The target was a Sua5/YciO/YrdC/YwlC family protein from *Propionimicrobium lymphophilum*.

Target sequence: MAEYLQVHPVNPQHRALVRTAEALRDGAVIAYPTDSGFALGTRLGNQEGVQRIQQIRDLDEKHNHTLVVSEFAQIGKYVEMGNSVFRAIKAATPGRYTFILKASRDVPRMVQNHKRKTVGVRVPDHVTTLALLDELNEPLVSSSLILPGETEAMSDGELIKERLEHDVDIILDSGDVIPDPTTVVDFTVEDAPHIARLGSGDPSLFE

Starting minibinder sequence: MRFADDFDSKEEFEEYAREFLREFDPDISDEELERAVEEAVRAYERDGFNAFLRFLYFFYEFVRERRRRQ

Predicted complex (target, then binder):
């Protein structure tokens, strides 16, 4: 049965963040808030946790997971990009974007797109989640919390508790979130950025 | 590897790197900052912009580890 942690949306209690980070280091799968809805997350390298996320969402092997970090510098080990791409992404983070970049050899195969050798990355604009990521000081492997048969990420922590308290280890709830999907910008398809999905992030920054 | 692939000069890259290093460690001394800039330059000269990105990762981890011990 999941631990349900309610935190203040502006000043998340440090004890809750420490508890969550400790659980993640011990292999937990969590539900946590973002500026694009709730997401499922587990620490990078936790193969069992990734499989649990895949089962909850009924995902196949073609799904692209996202590395979520609190600071853009943290992704430098895991991705490759040029200076112009780096500058553009840095200027747009934190934000409502998911960036598809070439994965380095340090990204586990199950997290990357095997055919393209790419991985998604983002720095979410959410107070509680940035504070959690800072406490953890590691990337999360993440996927939007969209249940099978649904098209929208969950946005209500109480509903997540009701439906998923037996499937996740922690539910971190800072209040309701707006489930607007990120804008997905793919830097790996051609010589110029490609808007793979138009969401709430302003696409003109990458045109 | 030449700085001109991404920058107008070595000096432009140094200032660019300095800005990020200050952002990641606001308390960095001028002496430590300049040493870190030299390391960033060596990384770039060795293997280009992606080597600089990996340098930024390890620099950030070093700052975080020091801060955690305090």

All structures and effects on binding described here were predicted by computation rather than measured.

## Mutant 1

The binder replacements Phe7 to Val, Glu23 to Gln, Leu56 to Pro and Arg64 to His ranked far worse than the starting design, which remained the working design. No reliable complex was predicted. Originally, loop residue Phe7 lay against target Asn83, and Glu23 in helix 1 paired with target Lys90. In helix 3, Leu56 touched target Phe86, while Arg64 bonded to target Asp134 and Asn137. Proline may have disrupted that helix, although its effect was not isolated.

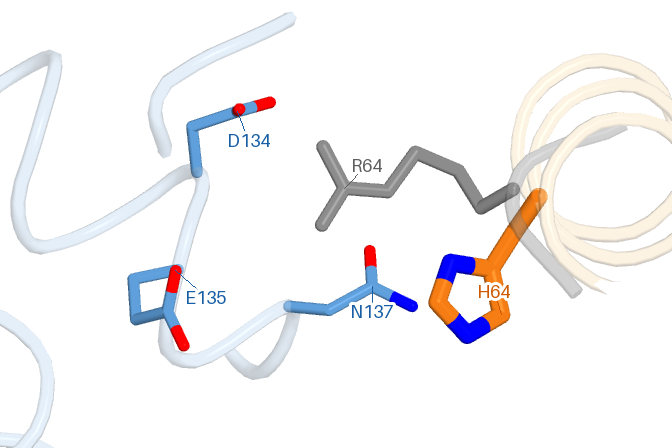
Arg64 to His, overlaid on the earlier pose near target Asp134, Glu135 and Asn137, with the old side chain gray, the new one orange and target residues blue. In every panel, a dashed line is a polar contact in that particular model; a bond that most other predictions lack is treated as absent in the text.

## Mutant 2

Changing Tyr16 to Phe in helix 1 gave a mutant expected to be a stronger binder, and it became the working design. The ring still rested on target Phe86 and Arg87, but its hydrogen bond to target Asn83 disappeared with the hydroxyl. Elsewhere, binder Phe20 reached target Phe72 and binder Leu53 reached target Gly76, while binder Arg54 lost its polar bonds. A wholly nonpolar ring may have settled more easily beside Phe86.

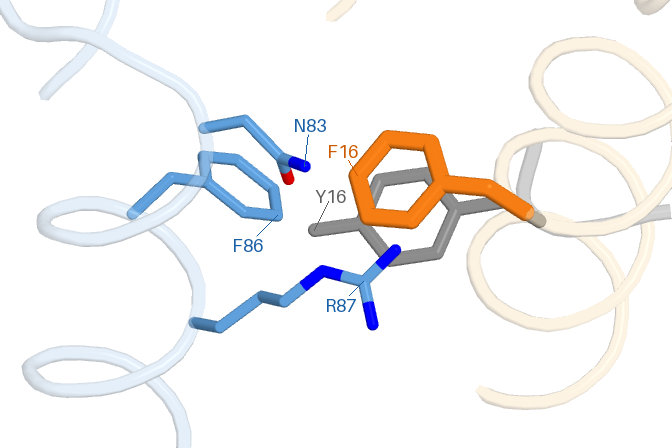
Tyr16 to Phe beside target Asn83, Phe86 and Arg87.

## Mutant 3

Together, Asp6 to Glu, Glu23 to Asp, Phe49 to Leu and Arg68 to Gln ranked far worse. The first three kept their target partners: Asn83 for Glu6, Lys90 for Asp23, and Gly82, Asn83 and Phe86 for Leu49 in helix 3. Further along that helix, neutral Gln68 gave up arginine's salt bridges to target Asp134 and Glu135. The lost charge or a poorer fit of leucine could have contributed.

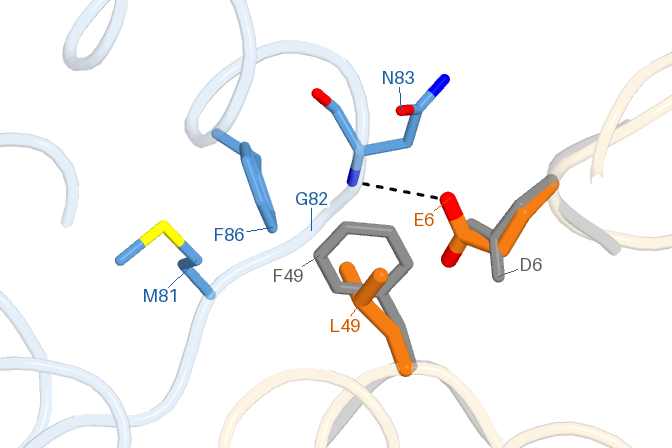
Phe49 to Leu and Asp6 to Glu near target Gly82, Asn83 and Phe86.

## Mutant 4

A much weaker binder was expected from Phe20 to Leu, Asp25 to Tyr, Leu53 to Ala and Arg64 to Lys. Leu20 in helix 1 kept target Phe86 but lost Phe72 and Lys90, and Ala53 in helix 3 only grazed target Gly76, no longer reaching Met81 or Phe86. Lys64 held target Asn137 but released Asp134. Loop position 25 had no stable partner either way. Shrinking two neighbors of Phe86 at once may have left it poorly covered.

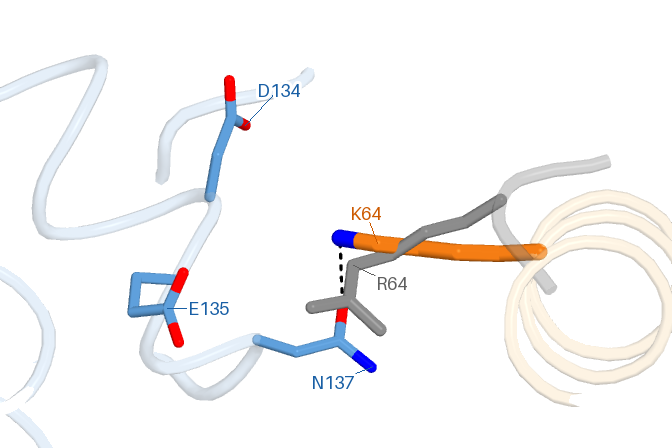
Arg64 to Lys near target Asp134, Glu135 and Asn137.

## Mutant 5

On its own, Asp6 to Glu left the ranking essentially unchanged and was not kept. The longer loop side chain stayed against target Asn83, adding a hydrogen bond to its backbone and contact with Gly82. This neutral result suggested that the other replacements were behind the decline in mutant 3.

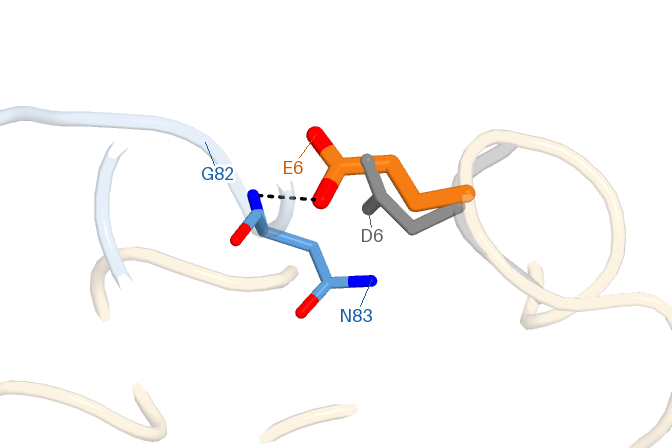
Asp6 to Glu beside target Gly82 and Asn83.

## Mutant 6

The combination of Asp6 to Glu, Phe20 to Leu and Leu56 to Phe ranked better and became the working design. Glu6 again bonded to the backbone of target Asn83. Leu20 retained target Phe86 and Lys90 but let go of Phe72, while Phe56 extended beyond Phe86 to target Phe72 and Ala73. The new ring in helix 3 plausibly filled space vacated by helix 1, although neither half of this exchange was tested alone.

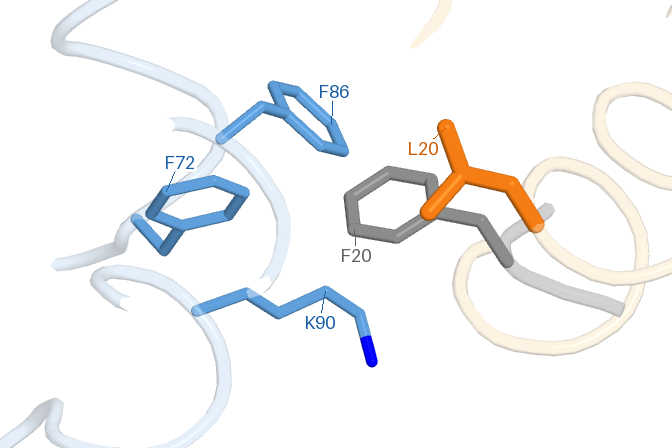
Phe20 to Leu near target Phe72, Phe86 and Lys90.

## Mutant 7

With Phe16 to Tyr, Phe49 to Asn and Tyr60 to Lys, the design ranked far worse. No dependable pose emerged. Binder Phe16 and Phe49 had both touched target Phe86, and Tyr60 in helix 3 had covered target Glu71, Ala73 and Gln74. Tyrosine at 16 had supported a complex at the start, so exchanging the other two rings for polar side chains was the likelier cause.

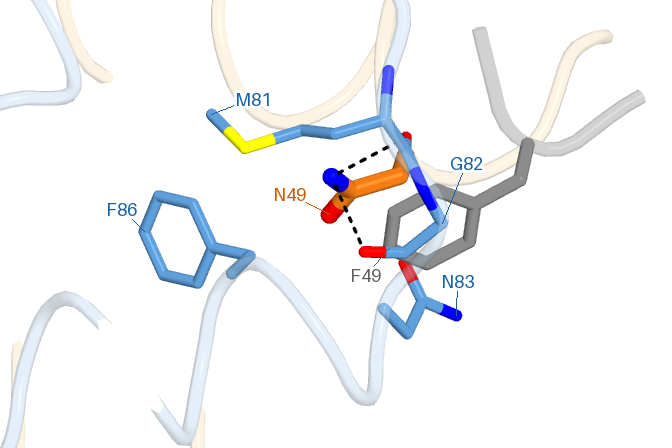
Phe49 to Asn near target Met81, Gly82, Asn83 and Phe86.

## Mutant 8

Three helix 3 replacements, Phe58 to Tyr, Glu61 to Met and Arg64 to Lys, ranked about level with the working design and were set aside. Tyr58 gained only a glancing contact with target Lys77, and Met61, like the glutamate, merely brushed target Gln74 and Asn137. Lys64 preserved arginine's bonds to target Asp134 and Asn137, suggesting that either positive side chain could serve.

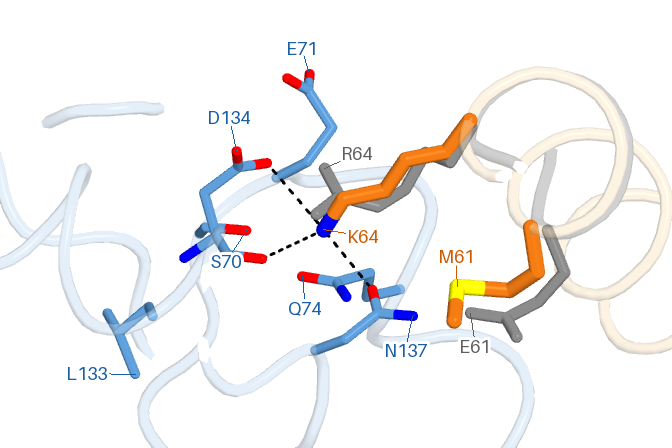
Arg64 to Lys and Glu61 to Met near target Gln74, Asp134 and Asn137.

## Mutant 9

Predicted binding was much weaker after Phe16 to Glu, Phe24 to Lys and Phe49 to Thr. The binder could not be placed reliably. Phe24 in helix 1 had lain against target Ala73 and Lys90, and the other two rings against target Phe86. Polar substitutes probably stripped away too much hydrophobic surface, and might also have destabilized the binder's fold.

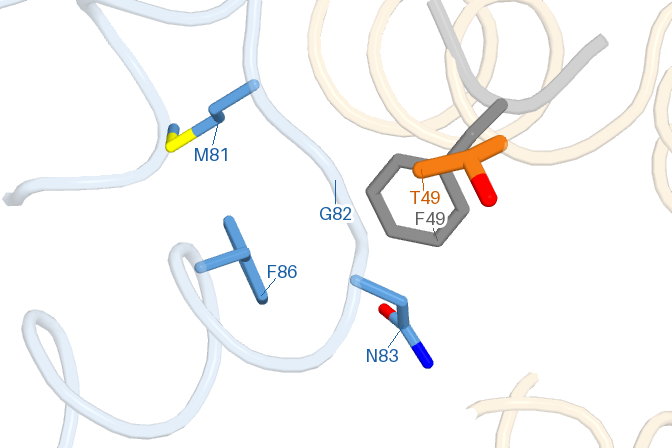
Phe49 to Thr near target Gly82, Asn83 and Phe86.

## Mutant 10

The mutant carrying Phe16 to Val, Asn50 to Ile and Tyr57 to Glu ranked far worse. Its position on the target was uncertain. Valine offered less reach than the ring that had met target Phe86 and Arg87. In helix 3, an isoleucine side chain could not reproduce Asn50's hydrogen bond to the backbone of target Met81, and glutamate lacked the flat face that Tyr57 had presented to target Gln74 and Lys77.

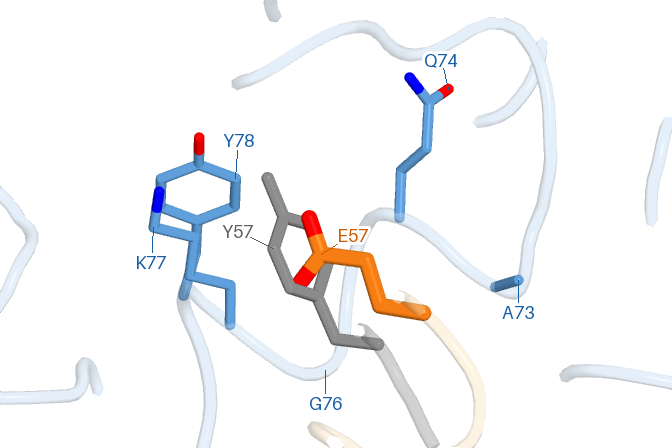
Tyr57 to Glu near target Gln74, Gly76 and Lys77.

## Mutant 11

Phe24 to Trp, Phe49 to Glu and Leu53 to Tyr yielded a mutant expected to bind far more weakly. No convincing complex formed in the model. Glu49 introduced a charge where a ring had covered target Gly82, Asn83 and Phe86. Tyr53 may have crowded the space leucine occupied beside target Gly76, Met81 and Phe86, and Trp24 added bulk near target Ala73 and Lys90.

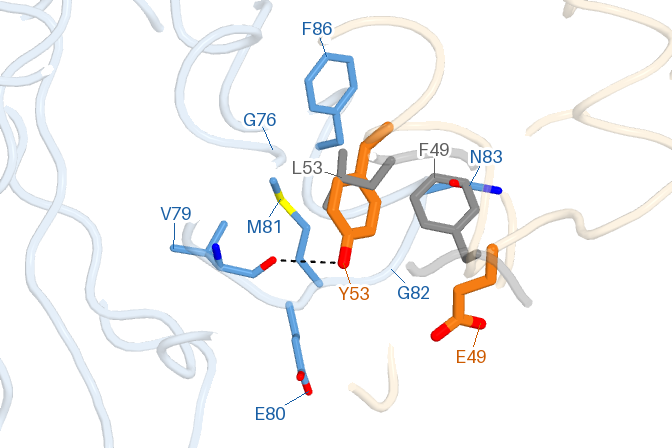
Leu53 to Tyr and Phe49 to Glu near target Gly76, Met81 and Phe86.

## Mutant 12

Combining Phe24 to Tyr, Leu53 to Glu, Phe56 to Leu and Arg64 to Lys ranked worse. The binder shifted: its Phe52 took over the contacts of Phe49, and Leu56 moved onto target Gly76 and Met81, where Leu53 had been. Glu53 lay unfavorably near target Glu80, and Lys64 lost its partners, while Tyr24 kept target Ala73 and Lys90. Avoiding burial of the new carboxylate may have driven the shift.

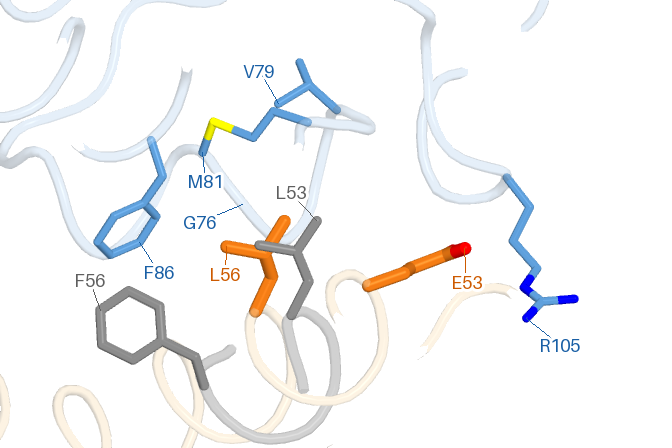
Phe56 to Leu and Leu53 to Glu near target Gly76, Met81 and Phe86, with the old binder overlaid on the new pose.

## Mutant 13

The single replacement Phe49 to Met made no appreciable difference to the ranking and was not adopted. Methionine covered the same target residues, Gly82, Asn83 and Phe86. Aromaticity therefore seemed dispensable, provided the side chain was long and nonpolar. Leucine had also kept these contacts in mutant 3, where its individual effect remained unknown.

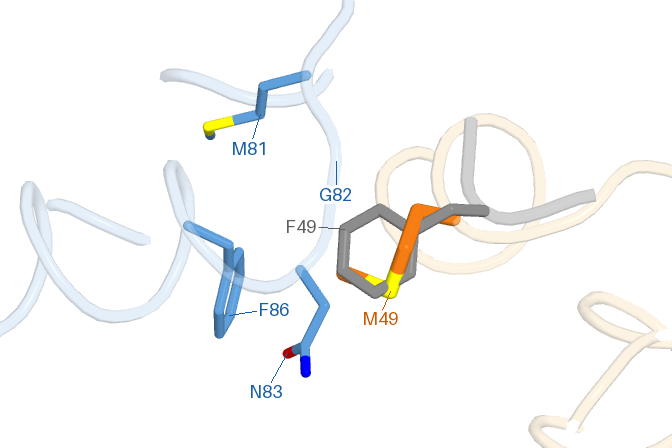
Phe49 to Met beside target Gly82, Asn83 and Phe86.

## Mutant 14

A stronger binder was expected from Phe24 to Tyr, Leu53 to Ala, Val63 to Ala and Arg64 to Lys, and this mutant became the working design. Tyr24 retained target Ala73 and Lys90 and added a hydrogen bond to Glu71. Ala53 touched only target Phe86, Lys64 still engaged target Asp134 and Asn137, and position 63 in helix 3 stayed out of contact. The tyrosine hydroxyl was a plausible but unproven source of the gain. Leu20, Ala53 and Lys64 had also appeared together in mutant 4; the larger Phe56 may now have compensated for the missing bulk.

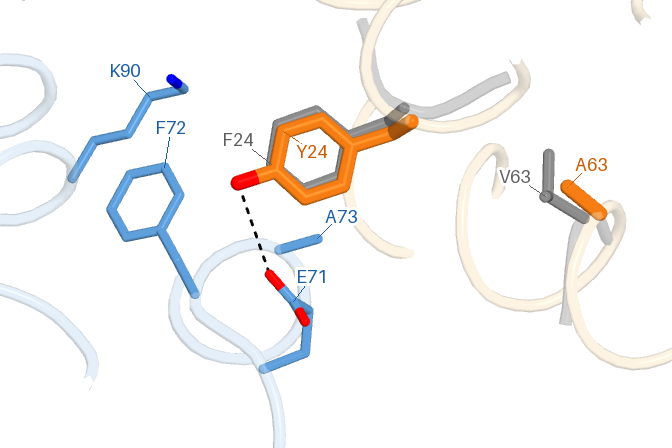
Phe24 to Tyr and Val63 to Ala, with target Glu71, Phe72, Ala73 and Lys90.

## Mutant 15

The set Phe7 to Tyr, Tyr24 to Ile, Phe49 to Ser and Arg54 to Glu ranked worse. Tyr7 moved from target Asn83 to Arg87, Ile24 kept only target Ala73, and Ser49 had no lasting contact. In helix 3, the charge reversal at 54 removed a salt bridge to target Asp106 and a hydrogen bond to the backbone of target Lys77. Both packing and charge pairing thus deteriorated, in unknown proportions.

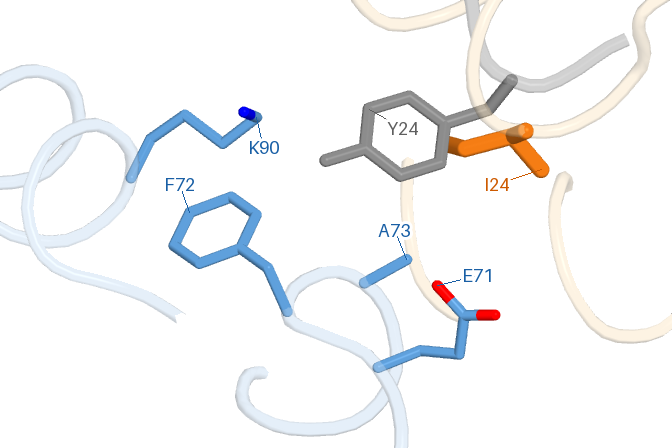
Tyr24 to Ile near target Glu71, Ala73 and Lys90.

## Mutant 16

Glu61 to Met alone ranked much the same as the working design, which was retained. Methionine traded a hydrogen bond to target Gln74 for simple packing against it, and binder Arg68 lost its bonds to target Asp134. These polar contacts apparently contributed little, or the new packing offset them.

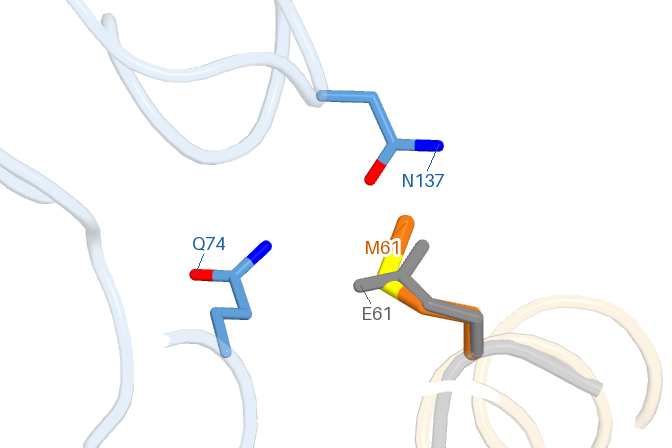
Glu61 to Met near target Gln74 and Asn137.

## Mutant 17

Introducing Glu6 to Ile, Tyr24 to Trp and Asn50 to Arg produced a design that ranked far worse. No trustworthy pose was obtained. The replacements removed the side chains that had hydrogen-bonded to target Asn83, Glu71 and Met81, respectively. Tryptophan and arginine may also have been too bulky, but neither was examined separately.

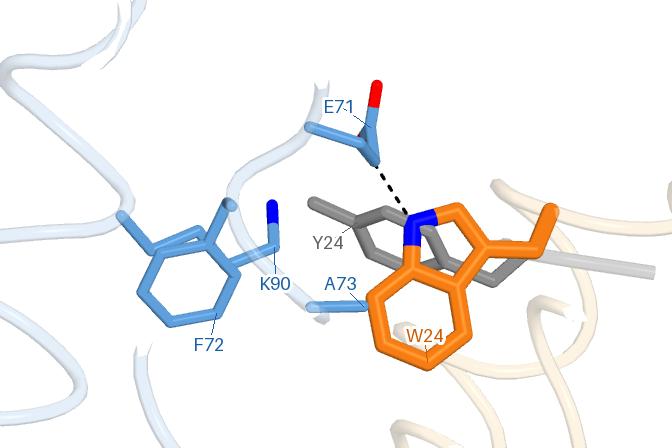
Tyr24 to Trp near target Glu71, Ala73 and Lys90.

## The final design

Mutant 14 was the best overall and ranked far better than the start, with a confidently predicted interface. It carried Glu6, Phe16, Leu20, Tyr24, Ala53, Phe56, Ala63 and Lys64.

Final sequence: MRFADEFDSKEEFEEFARELLREYDPDISDEELERAVEEAVRAYERDGFNAFARFFYFFYEFAKERRRRQ

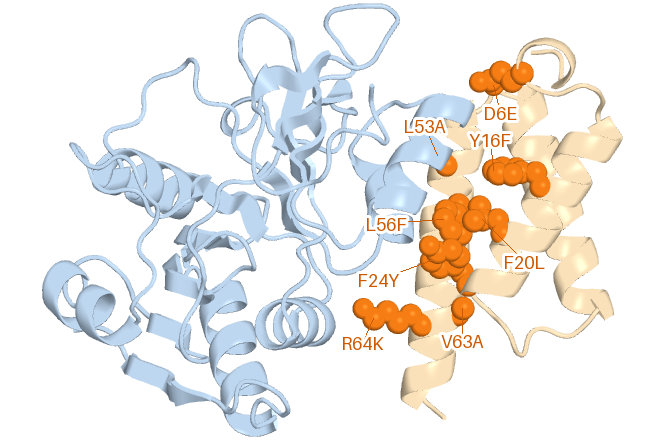
The final complex, with the target pale blue, the binder pale orange and side chains differing from the start shown as orange spheres.

The predictions favored a nonpolar cluster around target Phe86, built from binder Phe16, Leu20, Phe or Met at 49, Ala or Leu at 53, and Phe56, which also reached target Phe72. Beside it, binder Tyr24, Tyr57 and Tyr60 covered target Glu71, Ala73, Gln74 and Lys77, with the Tyr24 hydroxyl bonding to Glu71.

Around this core, the favored designs paired binder Glu23 with target Lys90, Asn50 with the target Met81 backbone, Arg54 with target Asp106, and Lys or Arg at 64 with target Asp134. Binder positions 6 and 61 tolerated the alternatives tested singly. The predictions disfavored mutants with polar or charged residues at 49, glutamate at 16 or 53, proline at 56, tryptophan at 24, or loss of the rings at 57 and 60, although each was tested only alongside other replacements.